Design of a nanobody against a MazF family transcriptional regulator

The starting design was a 125-residue nanobody (VHH), modelled with its CDR2 and CDR3 against a MazF family transcriptional regulator from Pseudonardiales. All structures and binding effects described here were computed, not measured in a laboratory.

Target sequence: MRRGEVWRYRSVIEREGRSPLRLILSADSLIASSSVPTVYGAHFADTDPQSLVAVRVGEFGWANLVEIDRPLRSRLIERVGEATTVEMEQIDNALRATFEL

Starting design: QVQLVESGGGSVQAGGSLRLSCAASGNTSSLVAMGWFRQGPGKEREGVASIALGYNLAYYTDSVKGRFTISQDNAKNTIYLQMNSLKPEDTAMYFCAGNVDLLKPWGDPSEWDYWGRGTQVTVSS

The two are predicted to dock like this:
């Protein structure tokens, strides 16, 4: 698991109508730490929110930077792909805008 | 109250280039986004490109990706639209718009707070 990878999150039961995917946002050094059971992830939208802080990532949908959570590593069951370098630059800028950095 | 003034429109042959400018003045401290819309003959106004002010974060409608580039000069409260490889279907009145909310749909004209008067772009074959 590395920053910028797209992982499938295991839902318990649900038909929520939401994408099960997460874009991994944690720094690689934090992901490598055995003492932290969670990572930061962004949710995906299946339709374009057209928000200035929602970024299209390949065929996975739009990473929505106002919907960040901390999934357990044990519930991230499958790596389905990764964002490109260009997509991650836009994700980083959307994070800066979201947090006014 | 914010005022937006476009410039740089004109006529060009297909394959040509134009650069639009939009200067914002007045109470600009509340602006968080600016963008370009266009309205072709007999068509509805559509989003072309948008940018989050102060961040390198830009969005484009699919039909202009790779041909158009939005940019900003924060010191002048000005955005630009560099339009390359122009096509006859790019013929439209181009409008500058300003927004106070990053979460509003950038492609929806009804969600934008401030508007310029527009500048005409005509692309002949």
């Amino acid at each position: 698991m590395r920053r910028g990878e797209v992982w499938r999150y295991r839902s318990v039961i649900e038909r929520e109508g939401r994408s099960p995917l997460r874009l991994i946002l944690s720094a690689d050094s934090l992901i490598a730490s055995s003492s932290v059971p969670t990572v930061y992830g962004a949710h995906f939208a299946d339709t374009d929110p057209q928000s200035l802080v929602a970024v299209r990532v390949g065929e996975f949908g739009w990473a929505n930077l106002v919907e960040i959570d901390r999934p357990l590593r044990s519930r991230l069951i499958e790596r389905v792909g990764e964002a490109t370098t260009v997509e991650m630059e836009q994700i980083d800028n959307a994070l800066r805008a979201t947090f006014e950095l | 109250q914010v005022q937006l003034v476009e410039s740089g429109g004109g006529s060009v042959q297909a394959g040509g280039s134009l650069r639009l400018s939009c200067a914002a003045s007045g109470n600009t401290s509340s602006l968080v986004a600016m963008g370009w819309f266009r309205q072709g003959p007999g068509k509805e106004r559509e989003g072309v490109a948008s940018i989050a002010l102060g961040y390198n974060l830009a969005y484009y409608t699919d039909s202009v990706k790779g041909r158009f580039t939005i940019s900003q000069d924060n010191a002048k409260n000005t955005i630009y639209l560099q339009m390359n490889s122009l096509k006859p279907e790019d013929t439209a009145m181009y409008f500058c718009a300003g927004n106070v909310d990053l979460l509003k749909p950038w492609g929806d004209p009804s969600e934008w707070d401030y508007w310029g008067r527009g500048t005409q772009v005509t692309v002949s074959s």

Residues are numbered sequentially along each chain, not by an antibody scheme. CDR2 lay against a helical stretch of the target. Binder Y55 rested on target R96 and A97, and binder L57 on target Q90, N93 and A94, while the backbones of binder N56 and A58 hydrogen-bonded to target N93 and Q90, respectively. Binder Y59 leaned on target L52 and hydrogen-bonded to the target backbone at L52 and A54.

CDR3 ran along a target loop. Binder L102 and W106 formed backbone-to-backbone hydrogen bonds with target L52 and Q50, respectively. Both packed against L52, and W106 also against Q50.

Mutant 1. Y55->N replaced the CDR2 tyrosine that lay on target R96 and A97. Predicted binding was greatly reduced. The mutant could not be placed reliably on the target. Asparagine was probably too short and polar to cover the helix surface as the ring had.

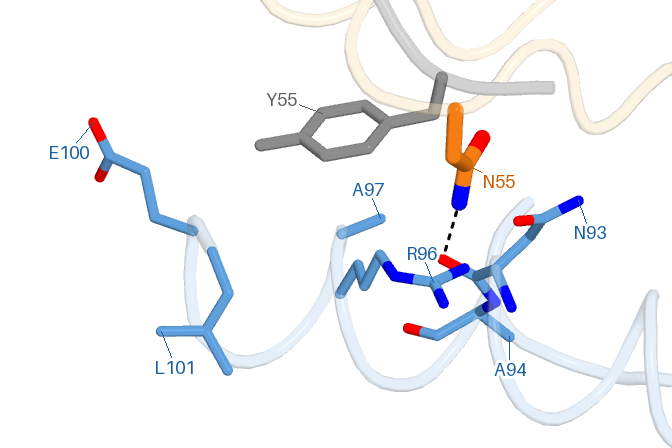
Y55->N near target R96 and A97, with the old side chain in gray, the new one in orange and target residues in blue. These views use one predicted model apiece and draw its polar contacts as dashes; the text goes by what most predictions agree on, which may be fewer bonds.

Mutant 2. L103->N changed a CDR3 leucine that only grazed target S51, V53 and V66. The predicted effect was positive, and the replacement was kept. N103 hydrogen-bonded to target S51 and packed against V66, while binder L102 gained contact with target V53 and A97. An amide able to pair with the serine seemed to suit this partly polar site better than a loosely fitting leucine.

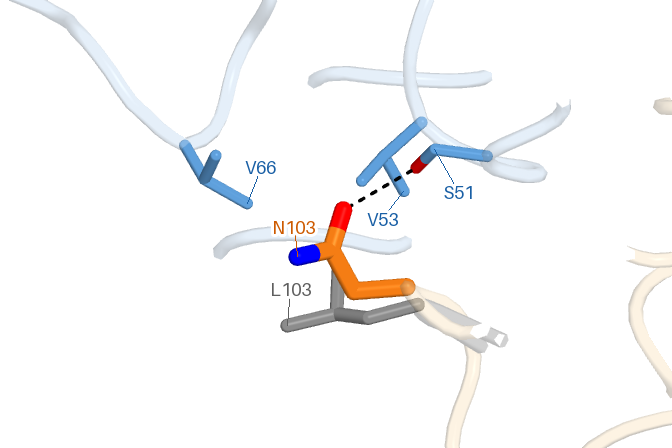
L103->N with target S51, V53 and V66.

Mutant 3. G107->H added a side chain where CDR3 had only brushed target Q50. Predicted binding was reduced relative to the best design so far, so glycine stayed. The histidine lay against Q50 and hydrogen-bonded to it, new contacts that did not explain the loss.

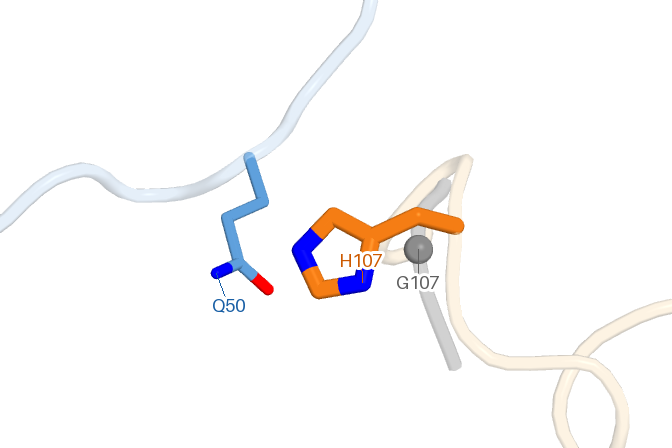
G107->H beside target Q50.

Mutant 4. L102->I altered the CDR3 leucine that packed against target L52, V53 and A97 and paired with the L52 backbone. The predicted effect was strongly negative, and leucine was retained. Isoleucine kept the backbone bond and the contacts with L52 and V53 but lost A97. Branching closer to the backbone probably left it unable to span the target's loop and helix.

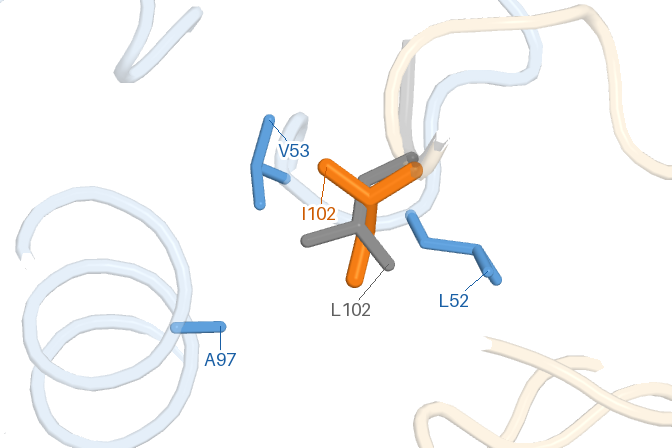
L102->I with target L52, V53 and A97.

Mutant 5. L102->H put a polar ring in place of the same leucine, among target L52, V53 and A97. Predicted binding was sharply reduced, and the replacement was dropped. No dependable model of the complex emerged. These nonpolar target side chains likely offered no partners for the ring nitrogens.

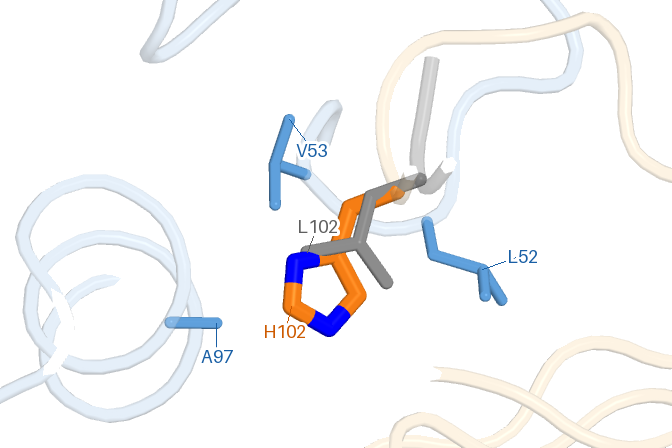
L102->H among target L52, V53 and A97.

Mutant 6. Y55->K exchanged the ring on target R96 and A97 for a flexible, positively charged chain. This had a large negative predicted effect, and tyrosine stayed. The binder's placement became uncertain. As with asparagine, loss of the ring was a plausible cause, perhaps compounded here by repulsion from R96.

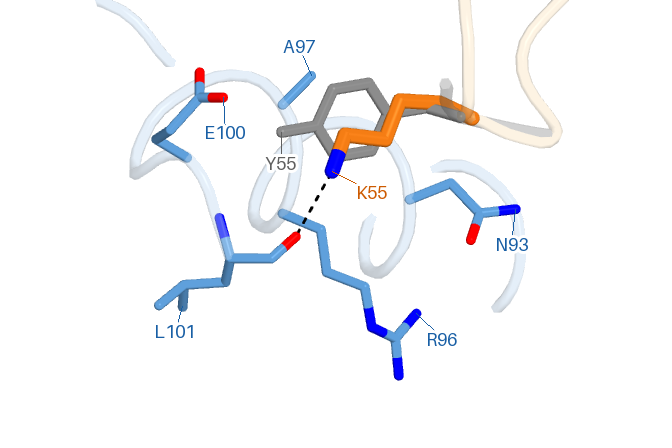
Y55->K near target R96, A97 and E100.

Mutant 7. L102->F placed a larger hydrophobic residue where leucine had met target L52, V53 and A97. Predicted binding was much reduced, leaving the best design so far as it was. The mutant had no convincing bound arrangement. Taken with isoleucine and histidine, this suggested that the site required leucine's size and shape, and that hydrophobicity alone was not enough.

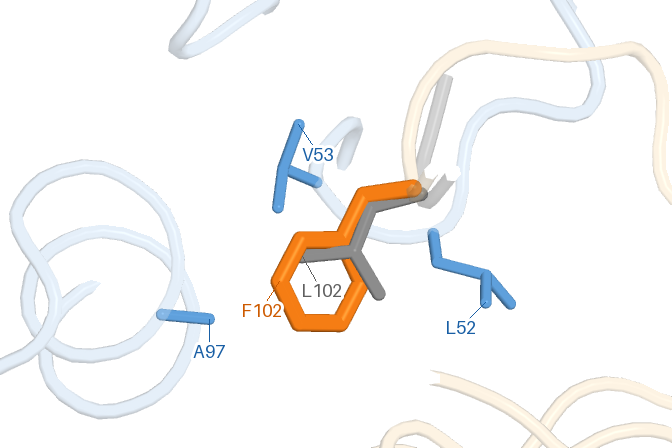
L102->F with target L52, V53 and A97.

Mutant 8. N103->G removed the side chain that hydrogen-bonded to target S51 and rested on V66. The predicted effect was strongly negative, so asparagine remained. Glycine made no lasting contact with the target; binder L57 also lost its packing against target Q90, and binder L102 against target V53. The missing bond and a more flexible CDR3 may have loosened the wider interface.

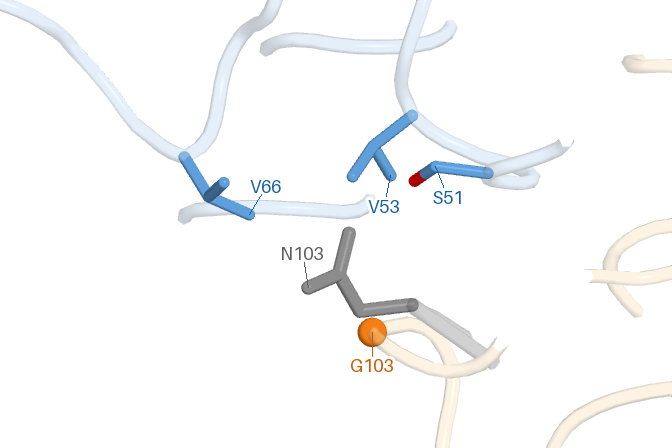
N103->G near target S51, V53 and V66.

Mutant 9. K104->R changed a CDR3 lysine that lay just within reach of target Q50 and S51. Predicted binding was improved, and this became the best design so far. Arginine touched the same residues just as lightly, so the contacts offered no explanation for the gain.

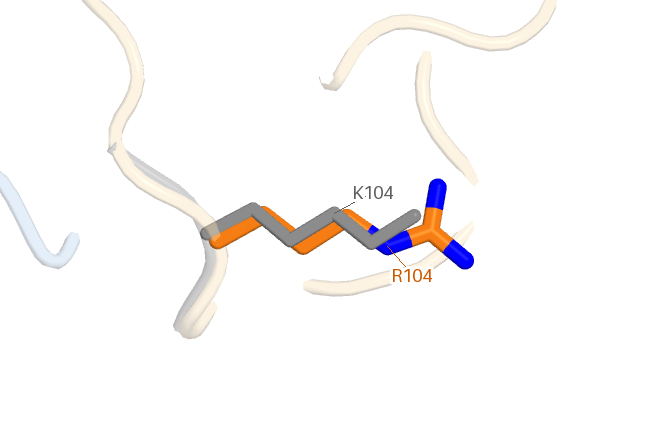
K104->R, with no target residue close enough to be drawn.

Mutant 10. L57->K introduced a charge at the CDR2 leucine seated on target Q90, N93 and A94. Predicted binding was greatly reduced, and leucine was kept. The complex could not be modelled with confidence. Leucine had probably covered A94 and the nonpolar parts of its neighbours, where burying a charge would be costly.

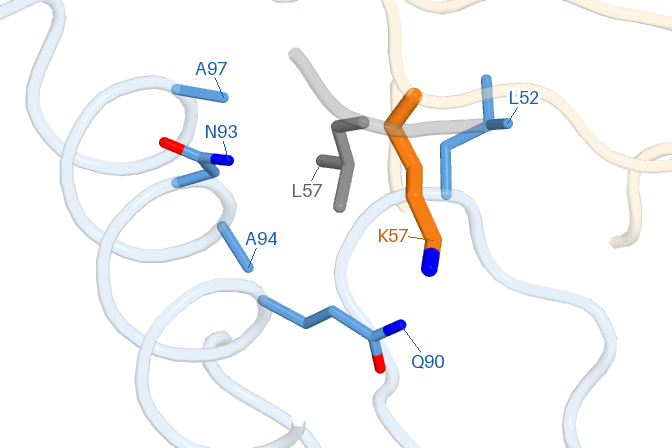
L57->K with target Q90, N93 and A94.

Mutant 11. N103->V substituted a branched, nonpolar residue for the asparagine that engaged target S51 and V66. The predicted effect was large and negative, and the replacement was discarded. Valine only skimmed target S51, V53 and V66. Binder L102 gained a backbone hydrogen bond to target S51 but lost its packing against A97. Leucine, glycine and valine all lacked asparagine's side-chain bond to S51, which likely accounted for its advantage.

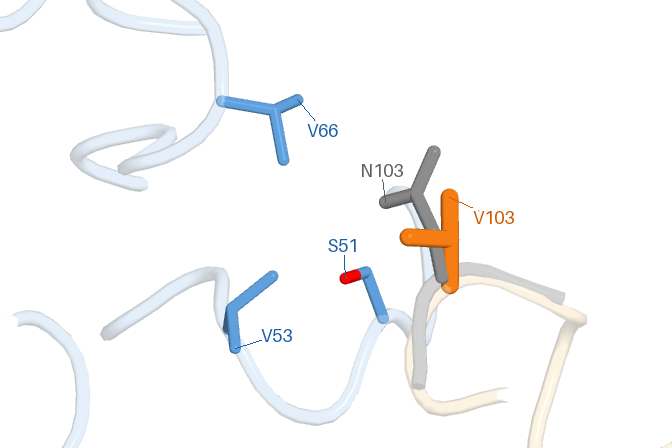
N103->V with target S51, V53 and V66.

Mutant 12. N56->Q, L57->M and N103->R were made together. The N56 backbone had bonded to target N93, L57 had covered target Q90, N93 and A94, and N103 had engaged target S51 and V66. Predicted binding was severely reduced, and none was kept. No trustworthy placement was found. Losing N103 may have contributed, as in earlier mutants, but the three effects could not be separated.

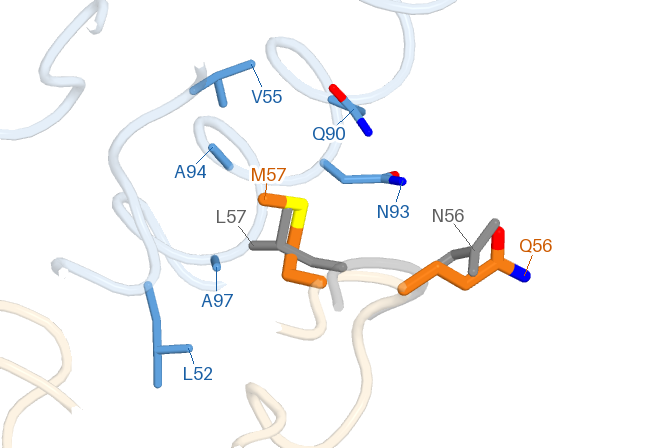
N56->Q and L57->M near target Q90, N93 and A94.

Mutant 13. V100->T, P105->K and G107->R were combined in CDR3. V100 had made no consistent target contact, P105 had grazed target P49 and Q50, and G107 had brushed Q50. The predicted effect was positive, and all three were carried forward. T100 still had no stable target contact, but K105 and R107 both packed against target Q50, and the R107 backbone hydrogen-bonded to it. The backbones of binder Y55 and L102 gained bonds to target N93 and S51, respectively. Closer packing around Q50 may have helped, though no single replacement could be credited.

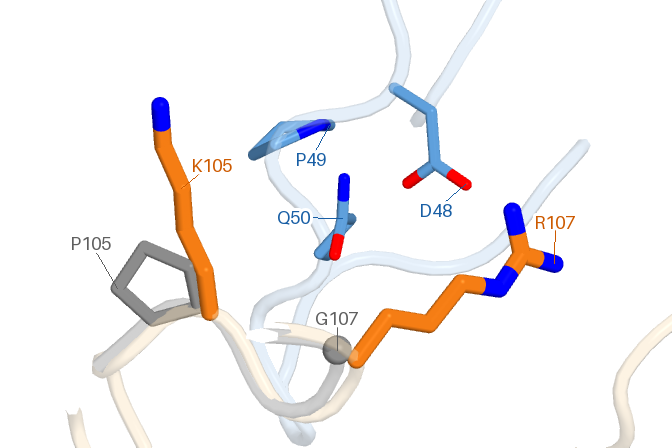
P105->K and G107->R with target D48, P49 and Q50.

Mutant 14. Y55->F removed the hydroxyl from the tyrosine that lay on target R96 and A97 and bonded through its backbone to N93. Predicted binding was essentially unchanged, and tyrosine stayed. Phenylalanine kept the packing and added target E100, but lacked the N93 bond. Set beside asparagine and lysine, this suggested that the ring mattered far more than the hydroxyl.

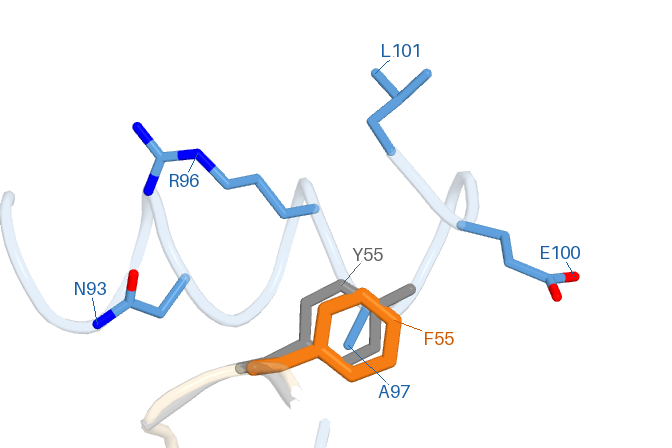
Y55->F near target N93, R96, A97 and E100.

Mutant 15. Y59->N, N103->D and K105->N came together. Y59 had leaned on target L52 and bonded to the L52 and A54 backbone, N103 had engaged target S51 and V66, and K105 had rested on target Q50. Predicted binding was greatly reduced, and all three were dropped. N59 bonded to the target S51 backbone instead, D103 kept V66 but lost the S51 bond, and N105 still met Q50. Binder A58 lost its bond to target Q90, binder W106 its packing against target L52, and binder R107 traded its backbone bond to Q50 for a side-chain one. Poorer coverage of L52 and the lost asparagine bond were plausible causes, but neither was isolated.

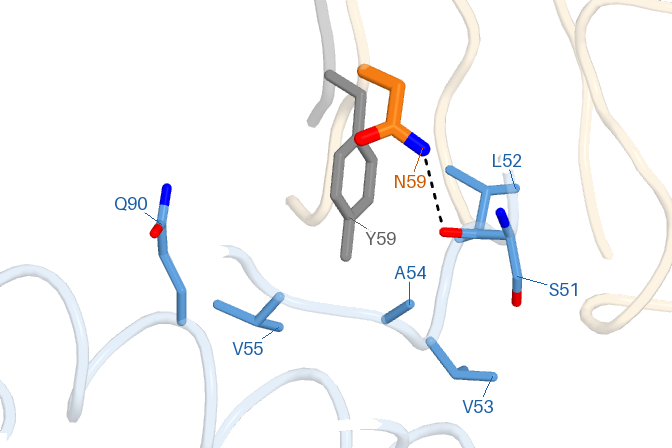
Y59->N with target S51, L52 and A54.

Mutant 16. I51->R replaced a CDR2 isoleucine in marginal contact with target L52. Predicted binding was improved, and the replacement was kept. Arginine's contact with L52 was equally slight, and binder Y55 lost its backbone bond to target N93, so the contacts did not account for the improvement.

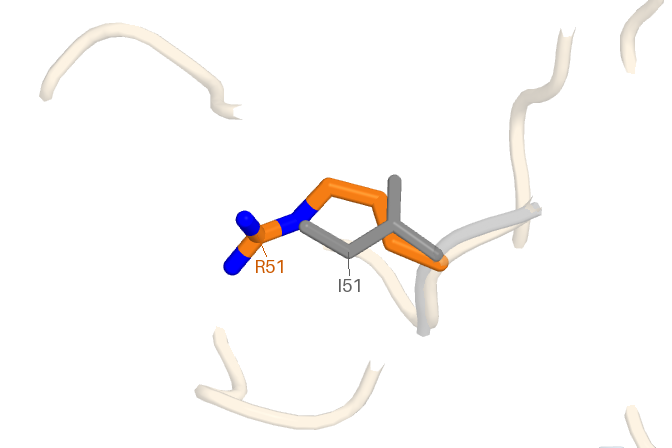
I51->R, with no target residue near enough to be shown.

Mutant 16 was the best design overall, carrying I51->R, V100->T, L103->N, K104->R, P105->K and G107->R. Its predicted binding was greatly improved over the start. Its interface was modelled with confidence and included a salt bridge between binder R107 and target D48.

Final design: QVQLVESGGGSVQAGGSLRLSCAASGNTSSLVAMGWFRQGPGKEREGVASRALGYNLAYYTDSVKGRFTISQDNAKNTIYLQMNSLKPEDTAMYFCAGNTDLNRKWRDPSEWDYWGRGTQVTVSS

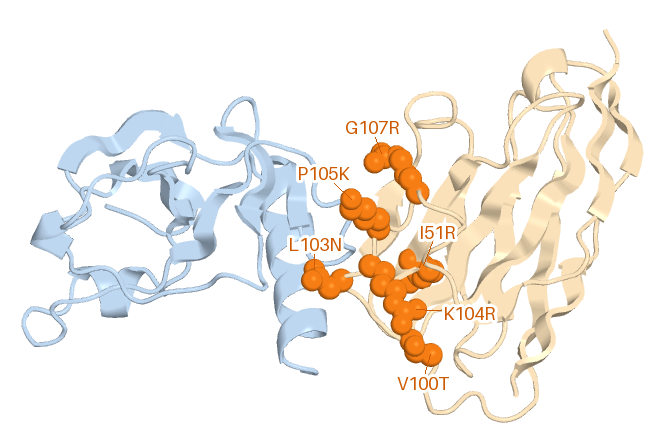
The final complex, with the target in pale blue, the binder in pale orange and side chains that differ from the start as orange spheres.

Against the target helix, the predictions favored an aromatic ring at binder position 55, either tyrosine or phenylalanine, and leucine at 57. Along the target loop, they favored leucine at 102, fitted among target L52, V53 and A97, and asparagine at 103 to bond with target S51. Binder Y59 and W106 supplied further packing around L52 and hydrogen bonds to the target backbone, though neither was varied alone. Arginine was favored at binder positions 51 and 104 for unclear reasons, and K105 and R107 only as a set with T100. The predictions disfavored giving up the ring at 55, placing lysine at 57, reshaping the side chain at 102, using glycine or nonpolar residues at 103, and introducing histidine at 107 despite its added contacts.